# Side-chain swaps in an antibody against bacterial acylphosphatase

The target is a bacterial acylphosphatase: MDGSTRFLVSGKVQGVCFRAATRDEALRLGLRGHARNLPDGRVEVLAAGDSALIDRLAAWLRHGPPHARVDRVARSPADPGEAGADFSIG

The starting antibody Fv, with heavy and light chains each numbered sequentially: VH: EVQLVQSGAEVKKPGSSVKVSCKASGYTFTSYIMSWVRQAPGQGLEWMGEIYSRYGTIYYAQKFQGRVTITADESTSTAYMELSSLRSEDTAVYYCARQNPRRGFALDYWGQGTLVTVSS VL: NFMLTQPHSVSESPGKTVTISCTRSSGSINRKNVQWYQQRPGSAPTTVIYRGDKRPSGVPDRFSGSIDSSSNSASLTISGLKTEDEADYYCQSLDLDPYSVVFGGGTKLTVL

Folding the sequences together gives this model.
Amino acid sequence: MDGSTRFLVSGKVQGVCFRAATRDEALRLGLRGHARNLPDGRVEVLAAGDSALIDRLAAWLRHGPPHARVDRVARSPADPGEAGADFSIG
Amino acid sequence: EVQLVQSGAEVKKPGSSVKVSCKASGYTFTSYIMSWVRQAPGQGLEWMGEIYSRYGTIYYAQKFQGRVTITADESTSTAYMELSSLRSEDTAVYYCARQNPRRGFALDYWGQGTLVTVSS
Amino acid sequence: NFMLTQPHSVSESPGKTVTISCTRSSGSINRKNVQWYQQRPGSAPTTVIYRGDKRPSGVPDRFSGSIDSSSNSASLTISGLKTEDEADYYCQSLDLDPYSVVFGGGTKLTVL
Repeated sequence: MDGSTRFLVSGKVQGVCFRAATRDEALRLGLRGHARNLPDGRVEVLAAGDSALIDRLAAWLRHGPPHARVDRVARSPADPGEAGADFSIG
Repeated sequence: EVQLVQSGAEVKKPGSSVKVSCKASGYTFTSYIMSWVRQAPGQGLEWMGEIYSRYGTIYYAQKFQGRVTITADESTSTAYMELSSLRSEDTAVYYCARQNPRRGFALDYWGQGTLVTVSS
Repeated sequence: NFMLTQPHSVSESPGKTVTISCTRSSGSINRKNVQWYQQRPGSAPTTVIYRGDKRPSGVPDRFSGSIDSSSNSASLTISGLKTEDEADYYCQSLDLDPYSVVFGGGTKLTVL
């Protein structure tokens, strides 16, 4: 029951360790993909793996690390081929 | 070499509190989660809670919510677990154990354990 | 919350194979969230299996783990039993919402 999901995370989410914390959480869950800063101030999170664990990551993203303020998490289906074998930061 | 060295055994009266320390060495303290697990005599393992000091994230087992406080001092690489309102049922060996959050939920290194005896 | 049920004890002769079960009472068991620990008398536990079927460095390949979704259970299998394998064995799993970590009741393995 593997899937691939893109999250677009809005708020005070750049410069607050959001990508690093997301990578740690994704790796803890055994997910692959990436967390990337976007030029508009959002963070793109791509997660691939067990669909139930992707849902857990989605719930975590609503709050993020303590110094972040997450305003919105928009999700959409993604192509599993977009995710590499690891979970990177970009 | 990763080491977790805990404070010594304690004998406590019911109604008091105990604070067990766990000094970590051999790794970057803030990059790992520290968990607390206890084991009553002749019994199994019971998770109490954990702290990820890098982000200030703390979780407590529901059973201990309100009685347990888990903290960390990053400058000394030391984690603490304090359990209040002690009862005879709290007699146990208390372990600290490390988790690498980037490799899942396994507790990969354990302290030697601290025996806490609660008796009147 | 959920429970993880293990047999209280198992025994087997040296050189043989033993399987220790760990059945989850409610909610589906997920291999990414299953660990197995070995505890010898007077010692702290050590990890022998993580993420359901993976071995830490230094753990012999005669230790293996598996998941059976139909019985909602995990298993630890130890082949080629040695007297040094005599210990208590605990499975561990968790939920993430709310976050809750649960150990099984433990299984005493006797190697006769």

Every structure and binding effect described here is a computed prediction, not a measurement.

## Heavy Pro101Gln

Swapping heavy Pro101 in CDR-H3 for glutamine gives a poorer predicted binder than the starting design, which remains the baseline. The proline's backbone hydrogen-bonds to the backbone of target Arg28, whereas the glutamine candidate cannot be placed reliably on the target. Proline restricts backbone rotation, so it may hold the loop in the shape this bond requires.

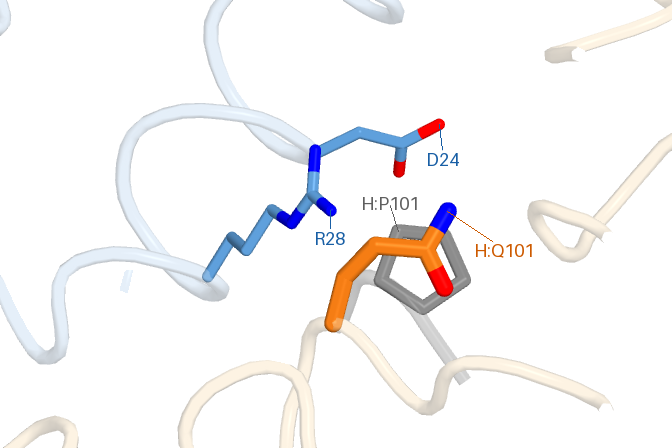
Heavy Pro101Gln overlaid on the baseline pose, with the old side chain gray, the new one orange, and target Asp24 and Arg28 blue. The close-ups each come from a single predicted structure, whose polar contacts are dashed; some don't hold up in repeat predictions, and the text doesn't count them.

## Light Asn33Leu

With light Asn33Leu in CDR-L1, the candidate is a far better predicted binder and becomes the baseline. Asparagine only grazes Leu53, on a target helix, while leucine rests against it. The two side chains are similar in size, so the gain probably comes from giving a hydrophobic target residue a nonpolar partner in place of an amide.

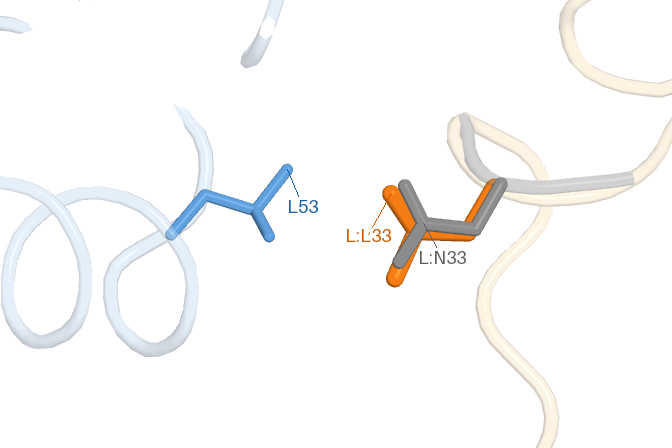
Light Asn33Leu beside target Leu53.

## Heavy Ile33Thr + Tyr55Arg

Heavy Ile33Thr + Tyr55Arg makes a far poorer predicted binder, and neither swap is kept. In the baseline, heavy Ile33 in CDR-H1 brushes target Arg28. Heavy Tyr55 in CDR-H2 lies against target Ala21 and Pro65 and hydrogen-bonds to the Ala21 backbone. The candidate has no dependable binding geometry. Arginine may suit that nonpolar patch badly, but its effect cannot be separated from the threonine's.

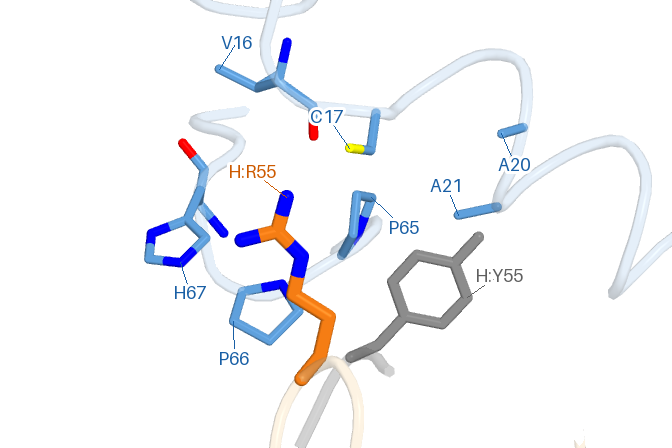
Heavy Tyr55Arg overlaid on the baseline pose, near target residues including Cys17, Ala21 and Pro65.

## Heavy Arg54Lys + light Tyr99Ala

Pairing heavy Arg54Lys with light Tyr99Ala leaves predicted binding about the same, so the baseline stands. In CDR-H2, the lysine forms a salt bridge with target Asp24, which the arginine scarcely reached. In CDR-L3, the alanine gives up the tyrosine's hydrogen bond to target Arg28. Elsewhere, heavy Tyr55 gains packing and a backbone hydrogen bond at target Ala20, and heavy Phe105 meets target Arg56. Gains and losses may cancel, or both swaps may matter little.

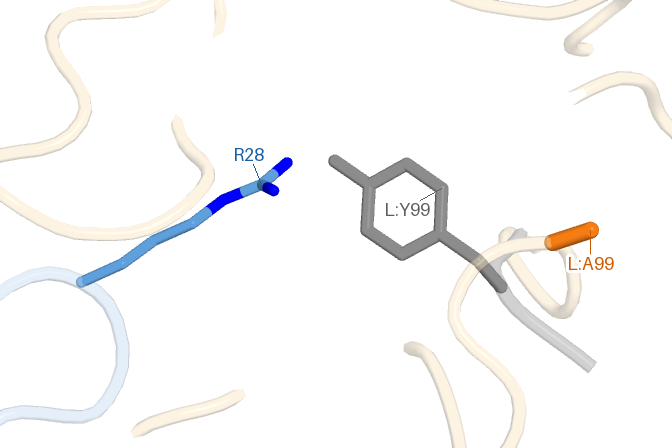
Light Tyr99Ala beside target Arg28.

## Heavy Tyr55Ile + Gln99Tyr

The candidate carrying heavy Tyr55Ile + Gln99Tyr is a far poorer predicted binder and is set aside. Heavy Tyr55 normally contacts target Ala21 and Pro65, and heavy Gln99 in CDR-H3 hydrogen-bonds to target Arg28. After the swaps, the antibody's placement is uncertain. Isoleucine lacks tyrosine's reach and hydroxyl, and a ring at heavy position 99 could crowd the target arginine. Either change, or both, could be responsible.

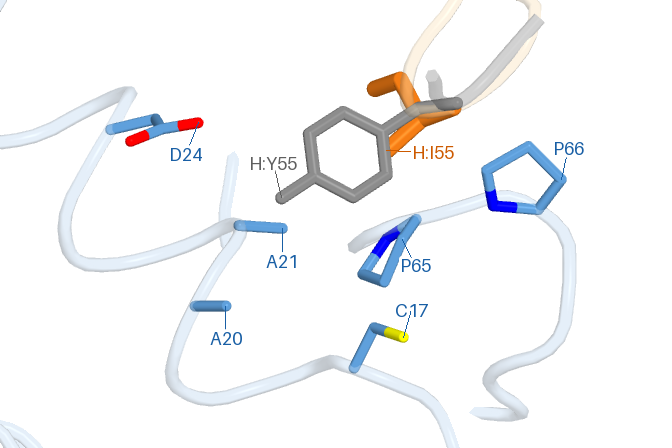
Heavy Tyr55Ile overlaid on the baseline pose, near target residues including Ala21, Asp24 and Pro65.

## Heavy Phe105Gln

Glutamine in place of heavy Phe105, in CDR-H3, yields a poorer predicted binder, so phenylalanine stays. The ring lies against target Arg28 and Leu29 at the end of a helix. Glutamine trades that packing for a hydrogen bond to the Arg28 backbone. A polar group must shed water to make such a bond, which may be why it fails to repay the lost nonpolar contact.

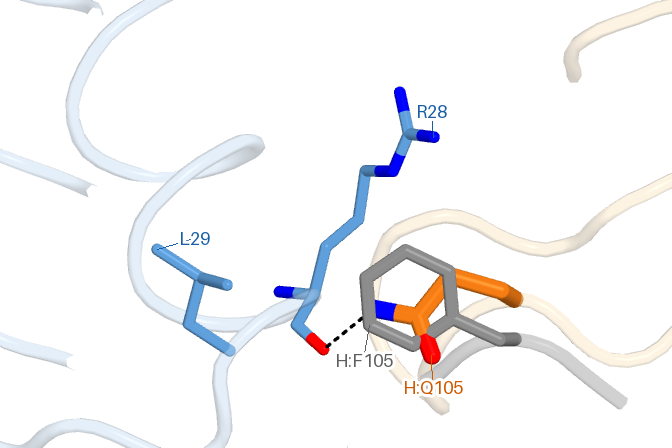
Heavy Phe105Gln with target Arg28 and Leu29.

## Light Asn30Val

Light Asn30Val, in CDR-L1, is a poorer predicted binder and is not retained. Asparagine hydrogen-bonds to Asp50 on a target strand, while valine settles against target Ala52 and Leu53. Heavy Tyr55 gains contact with target Ala20, and light Leu33 with target Arg56, but light Arg24 also comes close to that positively charged Arg56. The lost hydrogen bond and the charge repulsion plausibly outweigh the added packing.

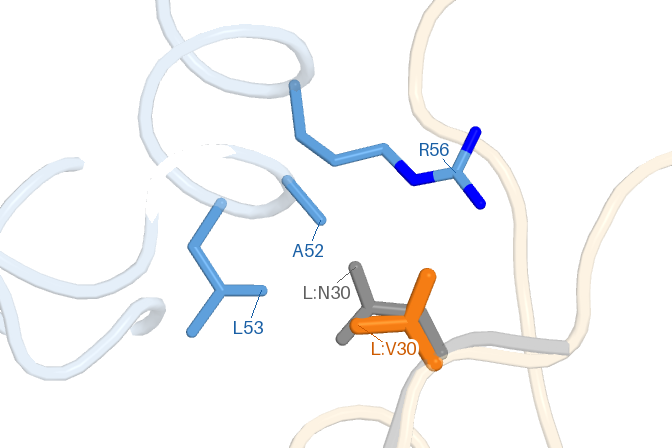
Light Asn30Val with target Ala52, Leu53 and Arg56, the baseline antibody overlaid on the candidate's pose.

## Heavy Tyr52Arg

A poorer predicted binder results from heavy Tyr52Arg in CDR-H2, and the baseline is unchanged. Tyrosine both leans on target Asp24 and hydrogen-bonds to it. Arginine might seem a natural partner for that aspartate, but in the model it lies near target Arg28, about a helical turn away. The swap appears to exchange a favorable contact for repulsion between like charges.

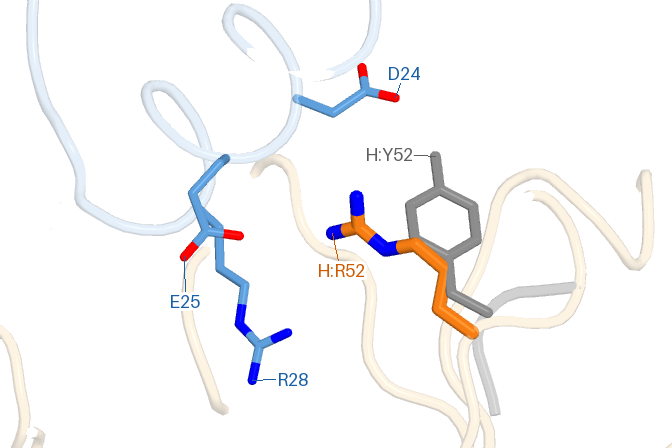
Heavy Tyr52Arg with target Asp24, Glu25 and Arg28.

## Heavy Pro101Met

Heavy Pro101Met produces a far poorer predicted binder and is dropped. Methionine reaches target Asp24, but the backbone hydrogen bond to target Arg28 disappears. Polar glutamine and nonpolar methionine both fall short here, suggesting that proline's control of the backbone matters more than side-chain polarity.

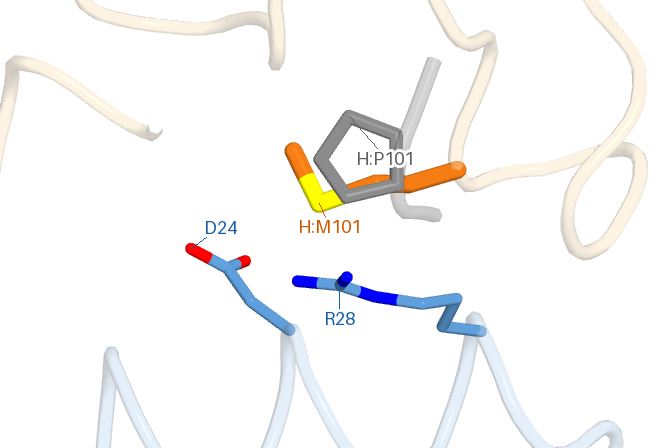
Heavy Pro101Met with target Asp24 and Arg28.

## Light Ser28Lys

With light Ser28Lys, the candidate is a comparable predicted binder, and the baseline keeps its serine. Neither residue makes a lasting contact with the target from this CDR-L1 position. The extra length and charge are probably accommodated in solvent.

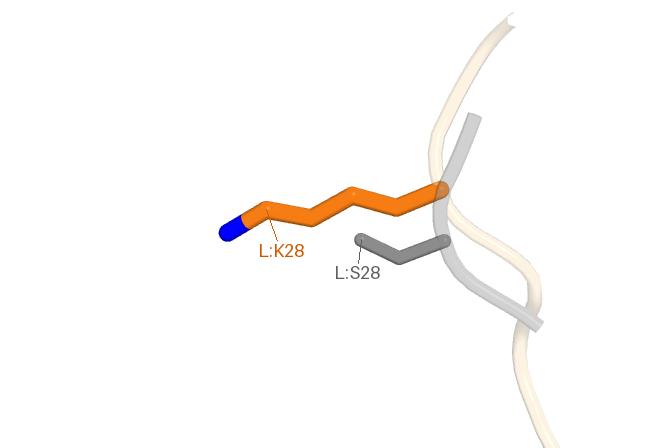
Light Ser28Lys, with no target residue near enough to draw.

## Light Arg51Gln

Changing light Arg51 in CDR-L2 to glutamine makes a poorer predicted binder, so arginine is retained. It hydrogen-bonds to the backbone of target Leu27 and Arg28, whereas glutamine has no persistent target contact. Carbonyl groups exposed at the end of a helix suit a long, positively charged donor, and the shorter, neutral glutamine probably cannot fill that role.

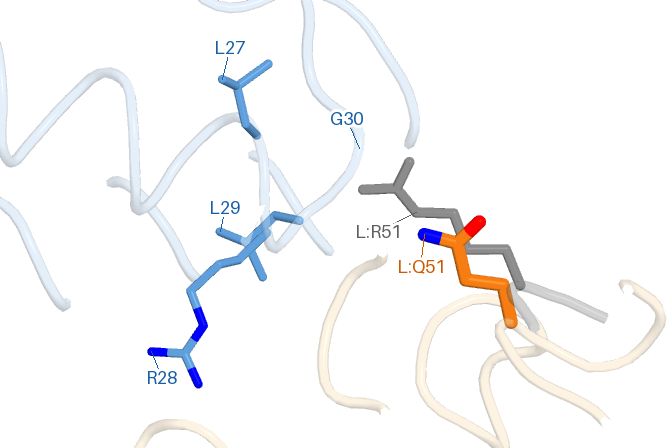
Light Arg51Gln with target Leu27, Arg28, Leu29 and Gly30.

## Light Arg31Lys + Pro98Thr

Together, light Arg31Lys + Pro98Thr give a better predicted binder, and both enter the baseline. Neither position, in CDR-L1 and CDR-L3 respectively, holds a steady target contact before or after. The neighboring light Tyr99, however, releases its hydrogen bond to target Arg28 and instead bonds to and rests against target Glu25. Removing the proline may let CDR-L3 settle differently, although neither swap can be credited alone.

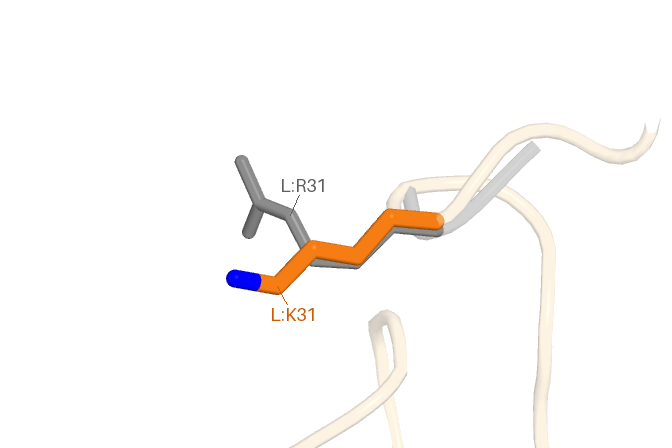
Light Arg31Lys, with no target residue within drawing range.

## Light Leu96Asp

Light Leu96Asp, in CDR-L3, is a far poorer predicted binder and is discarded. Leucine nestles against target Ala52, Leu53 and Arg56, and its backbone hydrogen-bonds to Arg56. With aspartate, no trustworthy arrangement of the complex emerges. Despite the nearby target arginine, the site seems to need nonpolar bulk, and burying a carboxylate there would be costly.

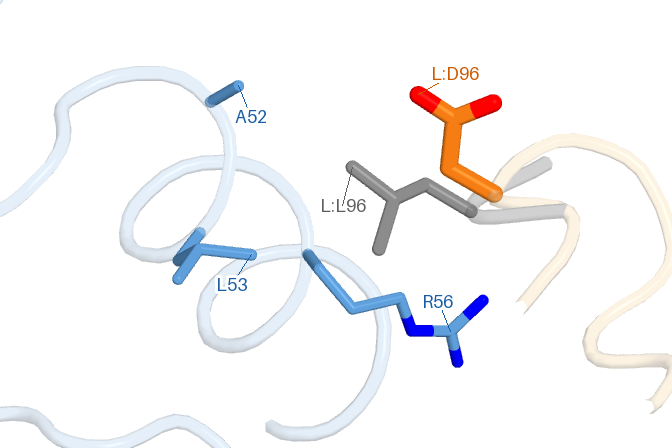
Light Leu96Asp overlaid on the baseline pose, with target Ala52, Leu53 and Arg56.

## Heavy Gly104Tyr

Putting tyrosine in place of heavy Gly104, in CDR-H3, creates a far poorer predicted binder, and glycine stays. Glycine skims target Leu27 and Arg28, and the much larger tyrosine makes only a glancing contact with Arg28. Meanwhile, heavy Pro101 loses its backbone hydrogen bond to that residue. The loop may depend on glycine's small size or its unusual range of backbone angles.

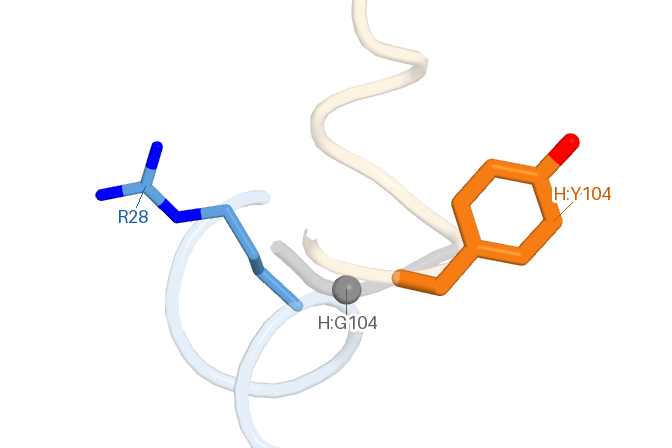
Heavy Gly104Tyr beside target Arg28.

## Heavy Tyr55Leu + Phe105Tyr

Heavy Tyr55Leu + Phe105Tyr gives a far poorer predicted binder, leaving the baseline as it is. In this baseline, heavy Tyr55 touches target Ala21 and hydrogen-bonds to Asp24, while heavy Phe105 covers target Arg28 and Leu29. The candidate's position is too uncertain for contacts to be assigned. One swap removes a bonding hydroxyl along with its ring, and the other adds a hydroxyl at a packing site, so either could contribute.

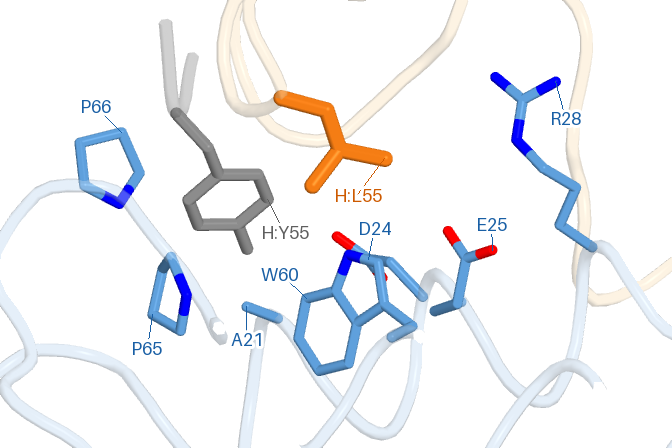
Heavy Tyr55Leu among target residues including Ala21, Asp24, Trp60 and Pro65.

## Heavy Ile33Thr

On its own, heavy Ile33Thr makes a poorer predicted binder and is not carried forward. Isoleucine sits against target Arg28, which the smaller threonine hardly reaches. Heavy Pro101 and light Arg51 also lose their hydrogen bonds to the Arg28 backbone. Heavy Gln99 gains packing with Arg28, and heavy Arg102 a salt bridge to target Asp86, but these apparently do not compensate. Isoleucine may help seat Arg28 among its other partners.

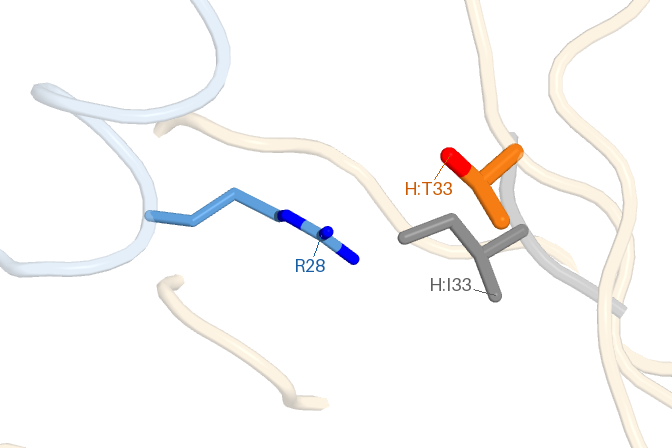
Heavy Ile33Thr beside target Arg28.

## Heavy Pro101Phe + light Arg51Ser

Combining heavy Pro101Phe with light Arg51Ser yields a far poorer predicted binder, and neither is kept. The proline hydrogen-bonds to the target backbone at Arg28, and the arginine does so at Leu27 and Arg28. Without them, the complex cannot be modelled with confidence. This agrees with the earlier single swaps at both positions, though it does not show how the loss is shared.

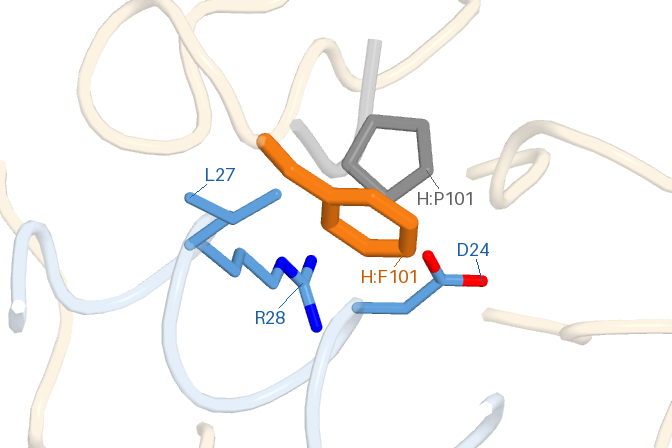
Heavy Pro101Phe overlaid on the baseline pose, with target Asp24, Leu27 and Arg28.

## Heavy Asn100Tyr

The candidate with heavy Asn100Tyr, in CDR-H3, is a better predicted binder and becomes the baseline. Neither side chain engages the target steadily, but nearby heavy Arg102 gains a salt bridge to Asp86 in a target loop. Tyrosine may favor a loop shape that presents the arginine. That explanation is tentative, since the same bridge also appears in the poorer heavy Ile33Thr candidate.

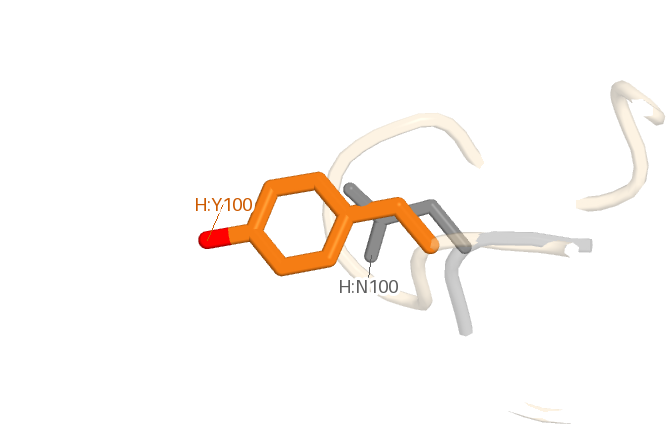
Heavy Asn100Tyr, with no target residue close enough to show.

## The resulting design

The best design carries light Arg31Lys + Asn33Leu + Pro98Thr and heavy Asn100Tyr. It is a far better predicted binder than the start, and its interface is modelled with confidence.

Its sequence: VH: EVQLVQSGAEVKKPGSSVKVSCKASGYTFTSYIMSWVRQAPGQGLEWMGEIYSRYGTIYYAQKFQGRVTITADESTSTAYMELSSLRSEDTAVYYCARQYPRRGFALDYWGQGTLVTVSS VL: NFMLTQPHSVSESPGKTVTISCTRSSGSINKKLVQWYQQRPGSAPTTVIYRGDKRPSGVPDRFSGSIDSSSNSASLTISGLKTEDEADYYCQSLDLDTYSVVFGGGTKLTVL

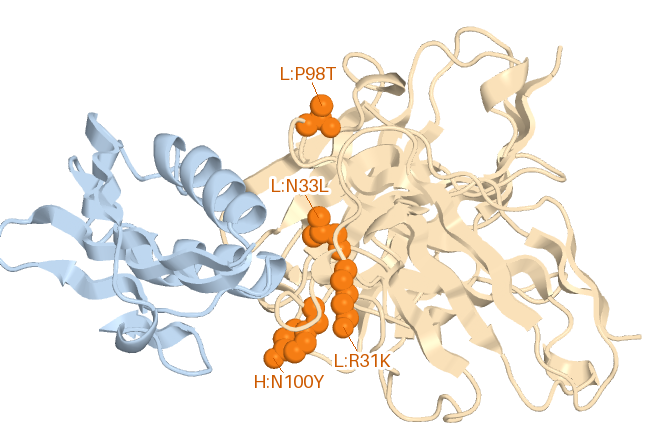
The whole final complex, with the target pale blue, the antibody pale orange, and side chains that differ from the start as orange spheres.

## What this target wants from a binder

The predictions favor a binder that surrounds target Arg28 and the helix end where it sits. Heavy Ile33 and Phe105 supply nonpolar packing, while heavy Pro101 and the long donor light Arg51 engage the target backbone. Heavy Glu50 adds a salt bridge and heavy Gln99 a hydrogen bond, though neither is tested alone. Along the same helix, heavy Tyr52 and Tyr55 offer rings and hydrogen bonds to target Asp24, with the evidence for Tyr55 coming only from paired swaps.

Around target Leu53, the predictions favor leucines at light positions 33 and 96, bordered by polar light Asn30 for target Asp50. Residues without direct contacts also help, as with heavy Tyr100 and the pairing of light Lys31 and Thr98, possibly by positioning their neighbors.

The predictions disfavor replacing heavy Pro101 or Gly104, shortening light Arg51, making the packing residues polar or charged, and bringing positive charge near target Arg28 or Arg56. Added contacts tend to improve predicted binding when the existing hold on the target backbone and the Leu53 patch is preserved.